# Redesigning a Two-Helix Contact Surface on an AraC Family Ligand Binding Domain

The target is an AraC family ligand binding domain-containing protein from the Brucella/Ochrobactrum group, and the sequence shown may be one domain of it. Proteins of this family are typically bacterial transcription regulators. The binder is an 89-residue helical miniprotein.

Target sequence: MTDNARSINGPRDVMRLKRDDATGLEAVAARFHSHAYDMHFHDEWLVGVTHAGVQDFFCRGKRRQSTPGRVILIEPGERHDGQAIEADGFTYNMLYMPQSLIRDAMGGNDAHIGFRETLADDGQLFHAVARACEAIFLEAPRLMIEDCRDQVTNHLARHLARHLGRT

Starting binder sequence: SSDESDRRRAAFYRDLRRIGKAALRRVRRIDPEAADPFERKIEEVIEAFERLVEEADEPFTAEELFQLLMEADAEFMSLIEEVERSARR

Predicted complex (target, then binder):
Amino acid sequence: MTDNARSINGPRDVMRLKRDDATGLEAVAARFHSHAYDMHFHDEWLVGVTHAGVQDFFCRGKRRQSTPGRVILIEPGERHDGQAIEADGFTYNMLYMPQSLIRDAMGGNDAHIGFRETLADDGQLFHAVARACEAIFLEAPRLMIEDCRDQVTNHLARHLARHLGRT
Amino acid sequence: SSDESDRRRAAFYRDLRRIGKAALRRVRRIDPEAADPFERKIEEVIEAFERLVEEADEPFTAEELFQLLMEADAEFMSLIEEVERSARR
């Protein structure tokens, strides 16, 4: 699903991705103005932040809209789609986080763990994700990328719950 | 402009201290008793880099400041490695 920066879906659509091998994080920066993704899923934890426009997506039986400043939360294996609903589209970052990273942050036990919600108003998490993506794209110093990873996991923790606590 | 140069320096000082703080957190997990002497050591390194940038005859470019940050990161990693070797004893 994720690719290096290219203009495939239309002349104004742009997608760029970069992986930091040391942390296993993968950063995406993209702009889409009309195209939708079909329902799919990933093996990673996905944490997205909307910078501009409206990102419309279906997840957990409901259509949701992420507007600027909002955070999208998709757990491994969770089916979702994505589309623009405004003529100007949307601009966002997405951070793909390996399952091992979240498992380690949870003390080695990630059984039945998932996100409480798929969409959040959390400025601290928003900025942590944006900074992590920027650091990865800039190939920032190793300690800086690792600090960004730690800040993301710190702010992500309040959105995690065991399976039976999905409400 | 001088405003842009001032902003680049401020960002460098912030980033330098951020990676120093990250290094200290890592040392505290490895060997809490090494943390105080390590903190003093990284402060010396931070101050040396800050002086180099502050006292330069001409402002550093963004590329030069990035390279300095990479050098500081490498030095902090080397200091962490020293703590790791001592903790294995």

The site lies near the C-terminal end of the target, where a short loop containing A140 and P141 leads into a helix carrying L143, M144, E146 and D147. It therefore offers a nonpolar patch beside an acidic one. The starting binder covers it with two helices. On helix 1, I19 packs against L143 and M144, while R18, R25 and R26 pair with the target's acids. On helix 3, F66, L69, M70, D73, F76, M77 and I80 line the loop and L143.

All structures and binding effects here are computed estimates, and only experiments could confirm them. Each design below modifies the current lead, which at first is the starting binder; a design predicted to improve on it takes its place.

## 1. D15A

D15 sits on helix 1 of the binder, where its side chain packs against the target's M144. The D15A swap trims it to a methyl group and removes its negative charge.

D15A versus the current lead: predicted equivalent, so the lead keeps D15. A15 only just reaches M144. Nearby, the binder's I19 picks up packing on P141, while R18 loses its salt bridge with D147. A likely reading is that D15's contact with M144 contributes little in this setting, since an acid gains little from a nonpolar neighbor.

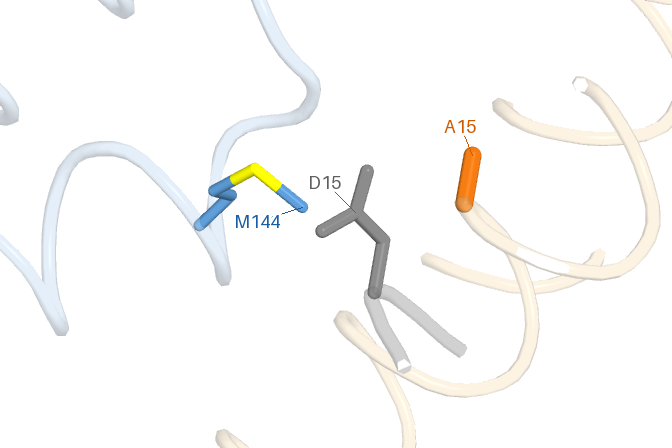
The D15A swap, with the old side chain in gray, the new one in orange and the target's M144 in blue. In every panel, a dashed line is a polar contact in that particular model; the text goes by what most predictions agree on, which may be fewer bonds.

## 2. I19R + I80A

This design changes both helices. In the lead, I19 on helix 1 packs on the target's L143 and M144, and I80 on helix 3 also packs on L143. I19R puts a long, charged side chain in place of a nonpolar one, and I80A cuts a branched side chain down to a methyl group.

For the I19R + I80A variant, the predicted strength of binding shrinks by a large margin, and neither swap is kept. The modelled complex no longer settles into a dependable arrangement, so no new contacts can be read from it. Placing a charge against nonpolar L143 and M144 is a plausible cause, but the two swaps are not separated here.

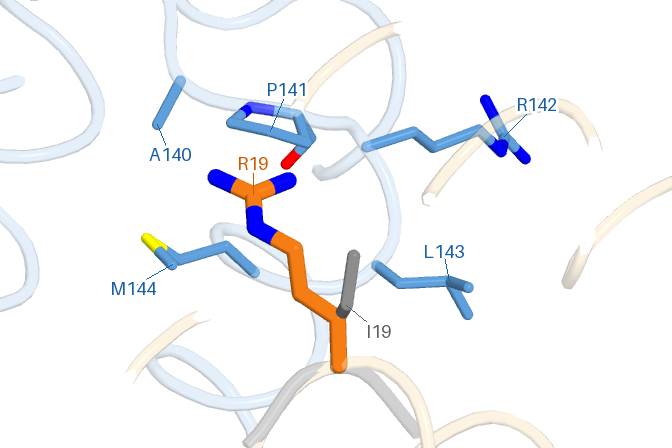
The I19R swap laid onto the earlier design's pose, with the target's A140, P141, R142, L143 and M144.

## 3. R18G

R18 is on helix 1, one turn from D15 and A22, and forms a salt bridge with the target's D147. The R18G swap removes the whole side chain, and the charge pair with it.

The R18G variant is predicted to bind the target better, and it becomes the current lead. G18 itself makes only slight contact with D147, but its neighbors shift: D15 now forms a salt bridge with the target's R131, A22 packs on L143, and R25 packs on D150. On helix 3, L69 loses its packing on P141 and F76 its packing on L143. The gain may come from the smaller residue leaving room for helix 1 to resettle, with the new contacts outweighing the lost ones.

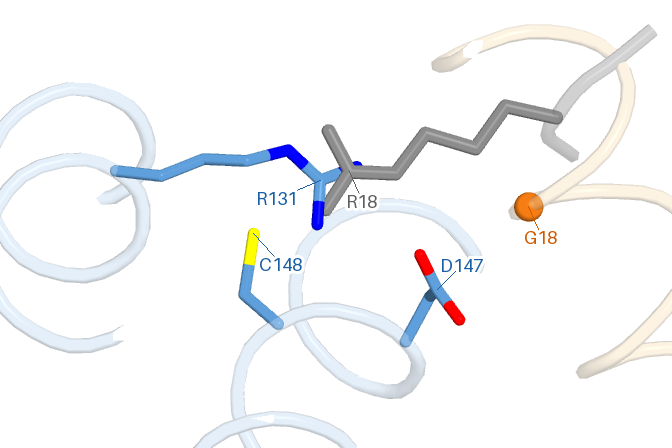
The R18G swap, with the target's R131, D147 and C148.

## 4. F66H

F66 stands on helix 3 at the loop end of the site, packed against the target's L138, A140 and P141. The F66H swap keeps a ring but makes it smaller and more polar.

It is the F66H variant whose binding is assessed here, and that binding is predicted to be far weaker than that of the current lead, which keeps F66. H66 makes only marginal contact with E139 and P141, and D73 loses the hydrogen bond from its side chain to the backbone of M144. The likely reason is polarity and size: histidine is a poorer match than phenylalanine for this nonpolar patch.

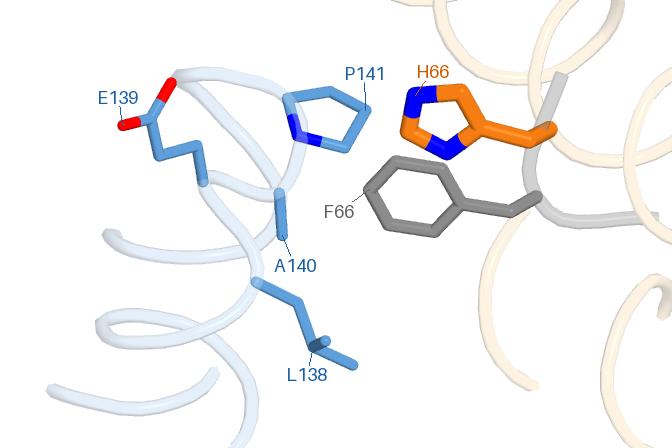
The F66H swap, with the target's L138, E139, A140 and P141.

## 5. M70A

M70 is one helical turn along from F66 and packs on the target's P141. The M70A swap shortens this flexible nonpolar side chain to a methyl group.

Regarding M70A, it is expected to leave affinity for the target as is, and M70 stays in the lead. A70 retains only a trace of contact with P141. The loss of packing appears to be tolerated, perhaps because F66 and D73 also contact that proline.

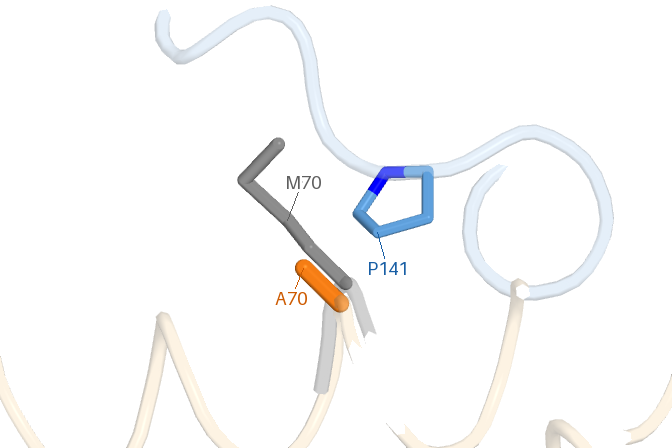
The M70A swap, with the target's P141.

## 6. A22R

A22 is a small residue on helix 1 that, in the lead, packs on the target's L143 and D147. The A22R swap introduces a long, positively charged side chain close to several target acids.

A22R versus the current lead: predicted far weaker, so A22 remains. R22 does form salt bridges with E146 and D150 and touches L143, E146 and D147, though it also sits near the like charge of R149. Elsewhere, R25 loses its packing on D150, D73 its hydrogen bond to the backbone of M144, and I80 its packing on L143, while F76 gains packing on L143. Bulk is the probable problem: the new side chain finds partners, but the surrounding interface is disturbed.

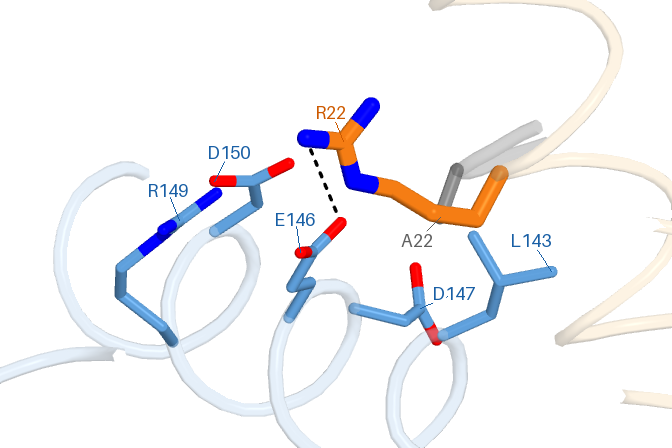
The A22R swap, with the target's L143, E146, D147, R149 and D150.

## 7. A22E

The same position is changed again, with A22 still packed on the target's L143 and D147. The A22E swap also adds length, but its charge is negative.

For the A22E variant, the predicted strength of binding shrinks greatly, and A22 is retained. E22 reaches L143, E146 and D147, yet lies close to three like charges: E146, D147 and D150. R25 again loses its packing on D150, and F76 again gains packing on L143. Since long side chains of either charge fare badly here, size seems to be the shared fault, with repulsion a probable added cost for glutamate.

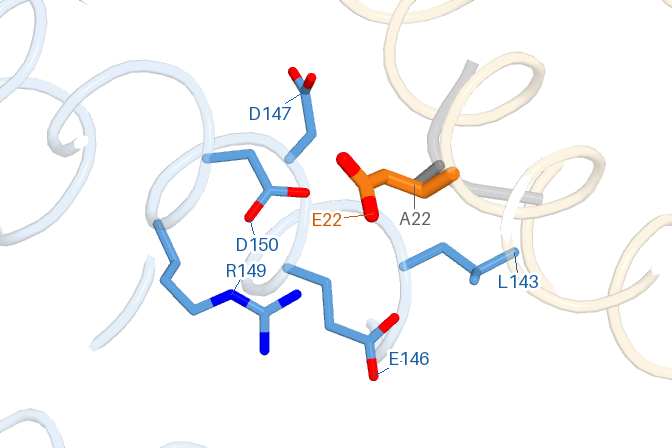
The A22E swap, with the target's L143, E146, D147, R149 and D150.

## 8. R25E

R25, near the end of the helix 1 contact, both packs on the target's D150 and forms a salt bridge with it. The R25E swap reverses the charge.

The R25E variant is predicted to bind the target worse, and the lead keeps R25. E25 now faces D150 with the same negative charge. Replacing attraction with repulsion is the simplest explanation.

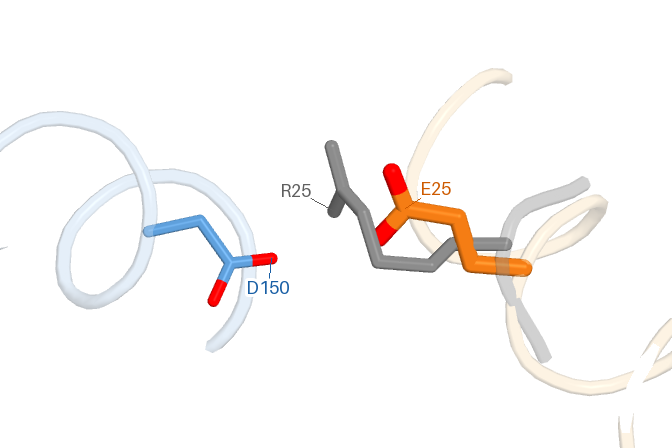
The R25E swap, with the target's D150.

## 9. K21T

K21 lies on helix 1 at the margin of the interface, with only faint contact to the target's D147 and Q151. The K21T swap gives a shorter, uncharged side chain.

It is the K21T variant whose binding is assessed here, and that binding is predicted to be on par with that of the current lead, which is left unchanged. T21 has no lasting contact with the target. Little was in place to lose, which probably explains the flat result.

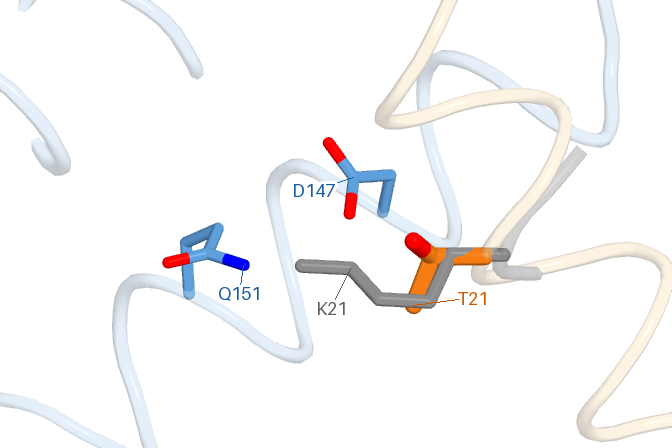
The K21T swap, with the target's D147 and Q151.

## 10. R14E + D15N

These neighboring residues are near the start of the helix 1 contact. In the lead, R14 has no lasting contact with the target, whereas D15 forms a salt bridge with R131 and packs on M144. R14E reverses a charge; D15N removes one while keeping a similar shape.

Regarding R14E + D15N, the pair is predicted to improve affinity for the target, and both swaps carry forward into the current lead. E14 forms a salt bridge with R131, hydrogen-bonds to H127 and packs on both. N15 hydrogen-bonds to R131 and still packs on M144. An acid beside R131 is a good charge match, which may underlie the gain, but the design does not show how much each swap contributes.

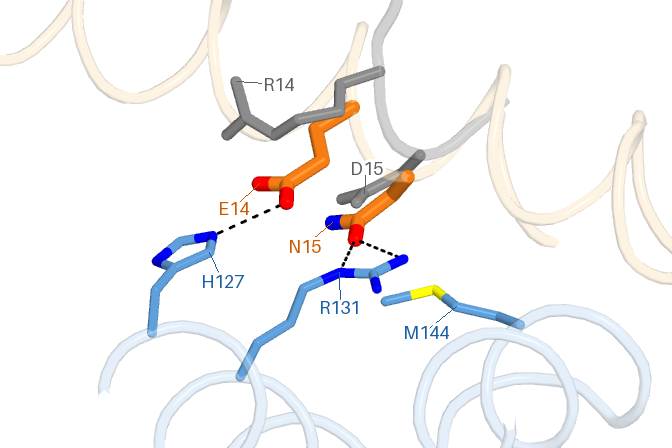
The R14E and D15N swaps, with the target's H127, R131 and M144.

## 11. R26P

R26 is on helix 1, where it packs on the target's L143 and forms a salt bridge with E146. The R26P swap removes the charge and places a proline within the helix.

R26P versus the current lead: predicted far weaker, so R26 is kept. The computed complex has no reliable arrangement from which to read new contacts. Proline commonly disrupts helices, and the salt bridge with E146 goes too; either could account for the drop.

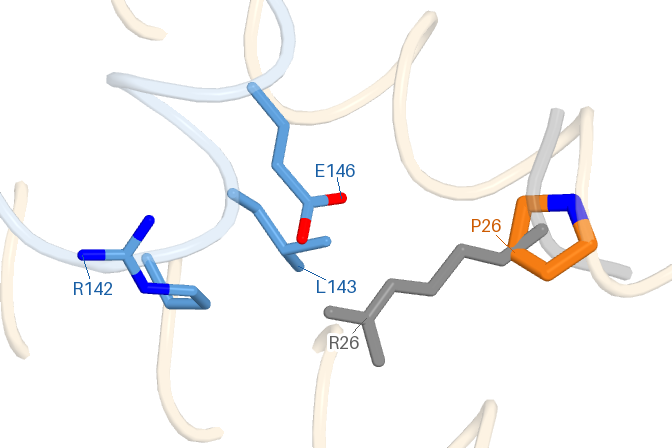
The R26P swap laid onto the earlier design's pose, with the target's R142, L143 and E146.

## 12. E14H + D73F

E14 now holds R131 through a salt bridge and H127 through a hydrogen bond. Across on helix 3, D73 packs on P141 and L143, and its side chain hydrogen-bonds to the backbone of L143 and M144. E14H removes the acid, and D73F replaces a compact polar group with a large aromatic one.

For the E14H + D73F variant, the predicted strength of binding shrinks severely, and both original residues stay. No trustworthy placement emerges, so the new side chains cannot be assigned contacts. Phenylalanine cannot make D73's side-chain hydrogen bonds, a likely part of the loss, though the share due to each swap is unknown.

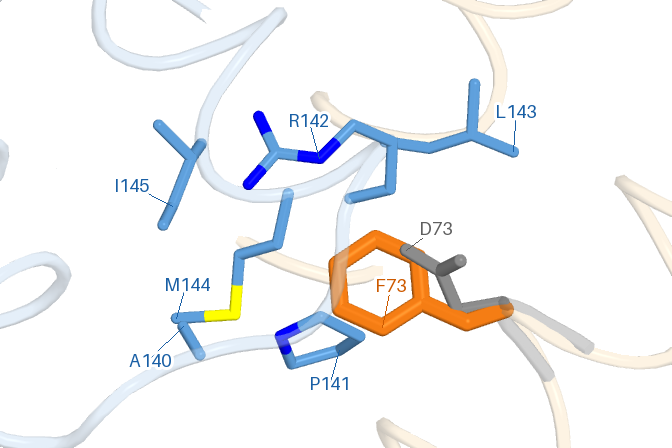
The D73F swap laid onto the earlier design's pose, with the target's A140, P141, R142, L143, M144 and I145.

## 13. I80W

I80 is at the far end of the helix 3 contact and packs on the target's L143. The I80W swap puts a much larger aromatic side chain there.

The I80W variant is predicted to bind the target about as well, and the lead keeps I80. W80 makes no lasting contact with the target. The packing of I80 on L143 therefore seems to add little, perhaps because other nonpolar residues also cover L143.

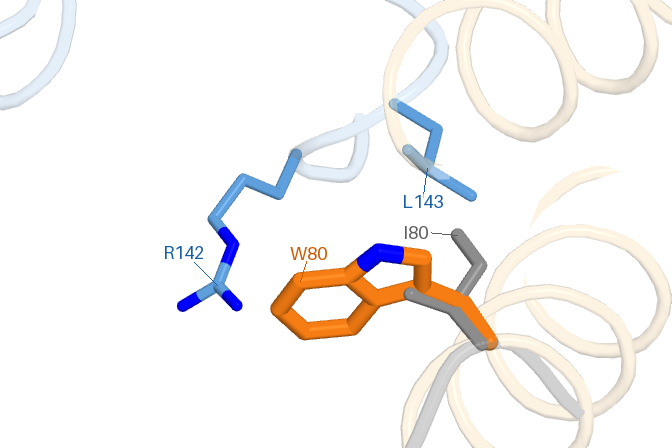
The I80W swap, with the target's R142 and L143.

## 14. E14L + R25Q

Both swaps remove charges from helix 1. E14 pairs with R131 and also contacts H127; R25 packs on D150 and pairs with it. E14L substitutes a nonpolar side chain, and R25Q a neutral polar one.

It is the E14L + R25Q variant whose binding is assessed here, and that binding is predicted to be weaker than that of the current lead, which retains E14 and R25. Neither L14 nor Q25 holds a lasting contact. Losing two charge pairs at once fits the decline, but the swaps are not tested apart.

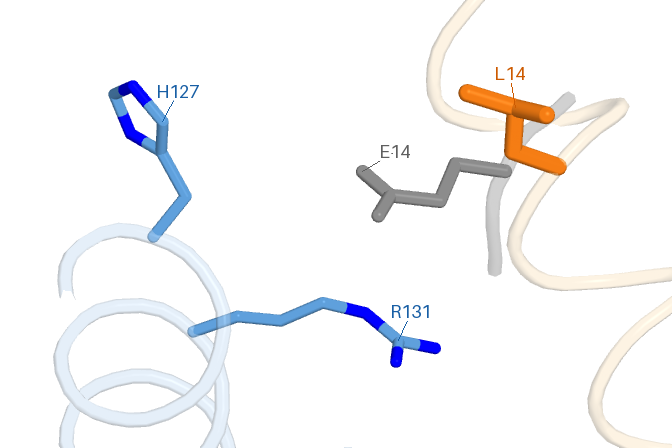
The E14L swap, with the target's H127 and R131.

## 15. N15Q + G18R

N15 hydrogen-bonds to the target's R131 and packs on M144, while G18 makes only light contact with R131 and D147. N15Q lengthens the side chain by one carbon, and G18R restores the arginine of the starting binder.

Regarding N15Q + G18R, the pair is predicted to weaken affinity for the target markedly, and neither swap is kept. R18 packs on M144 and regains its salt bridge with D147, R25 also pairs with D147, and L69 packs on P141. Yet Q15 merely grazes M144, and E14 loses its hydrogen bond to H127 and its packing on H127 and R131. The added bulk may push helix 1 out of its better fit, though either swap could be responsible.

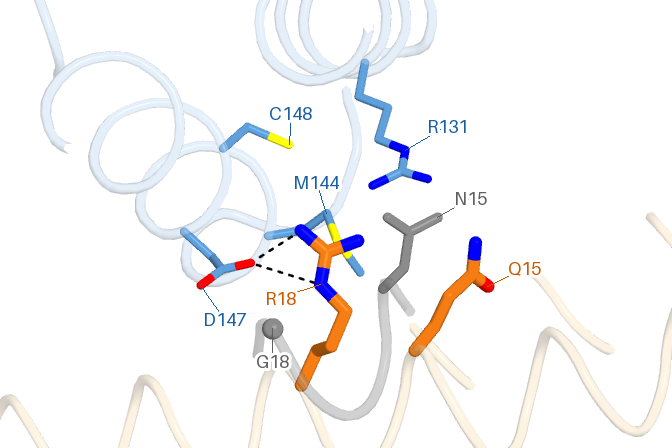
The N15Q and G18R swaps, with the target's R131, M144, D147 and C148.

## The resulting binder and what the site favors

The best design overall carries R14E, D15N and R18G, and is predicted to bind far more strongly than the starting binder.

Final binder sequence: SSDESDRRRAAFYENLRGIGKAALRRVRRIDPEAADPFERKIEEVIEAFERLVEEADEPFTAEELFQLLMEADAEFMSLIEEVERSARR

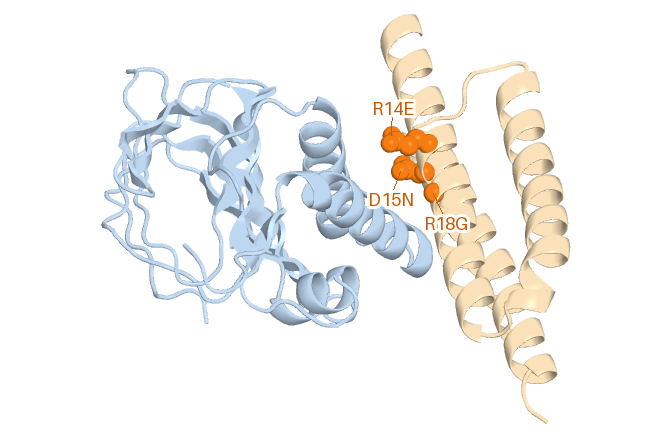
The whole final complex, with the target in pale blue, the binder in pale orange and the side chains that differ from the start as orange spheres.

The predictions favor a binder that matches each part of this surface in kind. Near H127 and R131, they favor an acid at position 14 with asparagine at 15, although these arrived together. Replacing E14 coincides with a predicted loss of affinity both times, but always alongside another swap.

In the middle of helix 1, small residues are predicted to suit best. Glycine at 18 outperforms arginine in a direct computed comparison, and alanine at 22 outperforms both arginine and glutamate, even though arginine at either position can form salt bridges. A new charge pair is therefore not enough if the side chain crowds the helix. Further along, R25 suits D150, and reversing its charge is predicted to hurt. R26 is best left in place next to E146, and proline should be avoided there.

Around the loop and L143, the clearest preference is for the large nonpolar aromatic at position 66, where histidine is predicted to fall far short. I19 and D73 probably matter too, the first for nonpolar packing and the second for its hydrogen bonds to the target's backbone, but each was changed only with a partner. Positions 21, 70 and 80 look more forgiving, since K21T, M70A and I80W are each predicted to change little.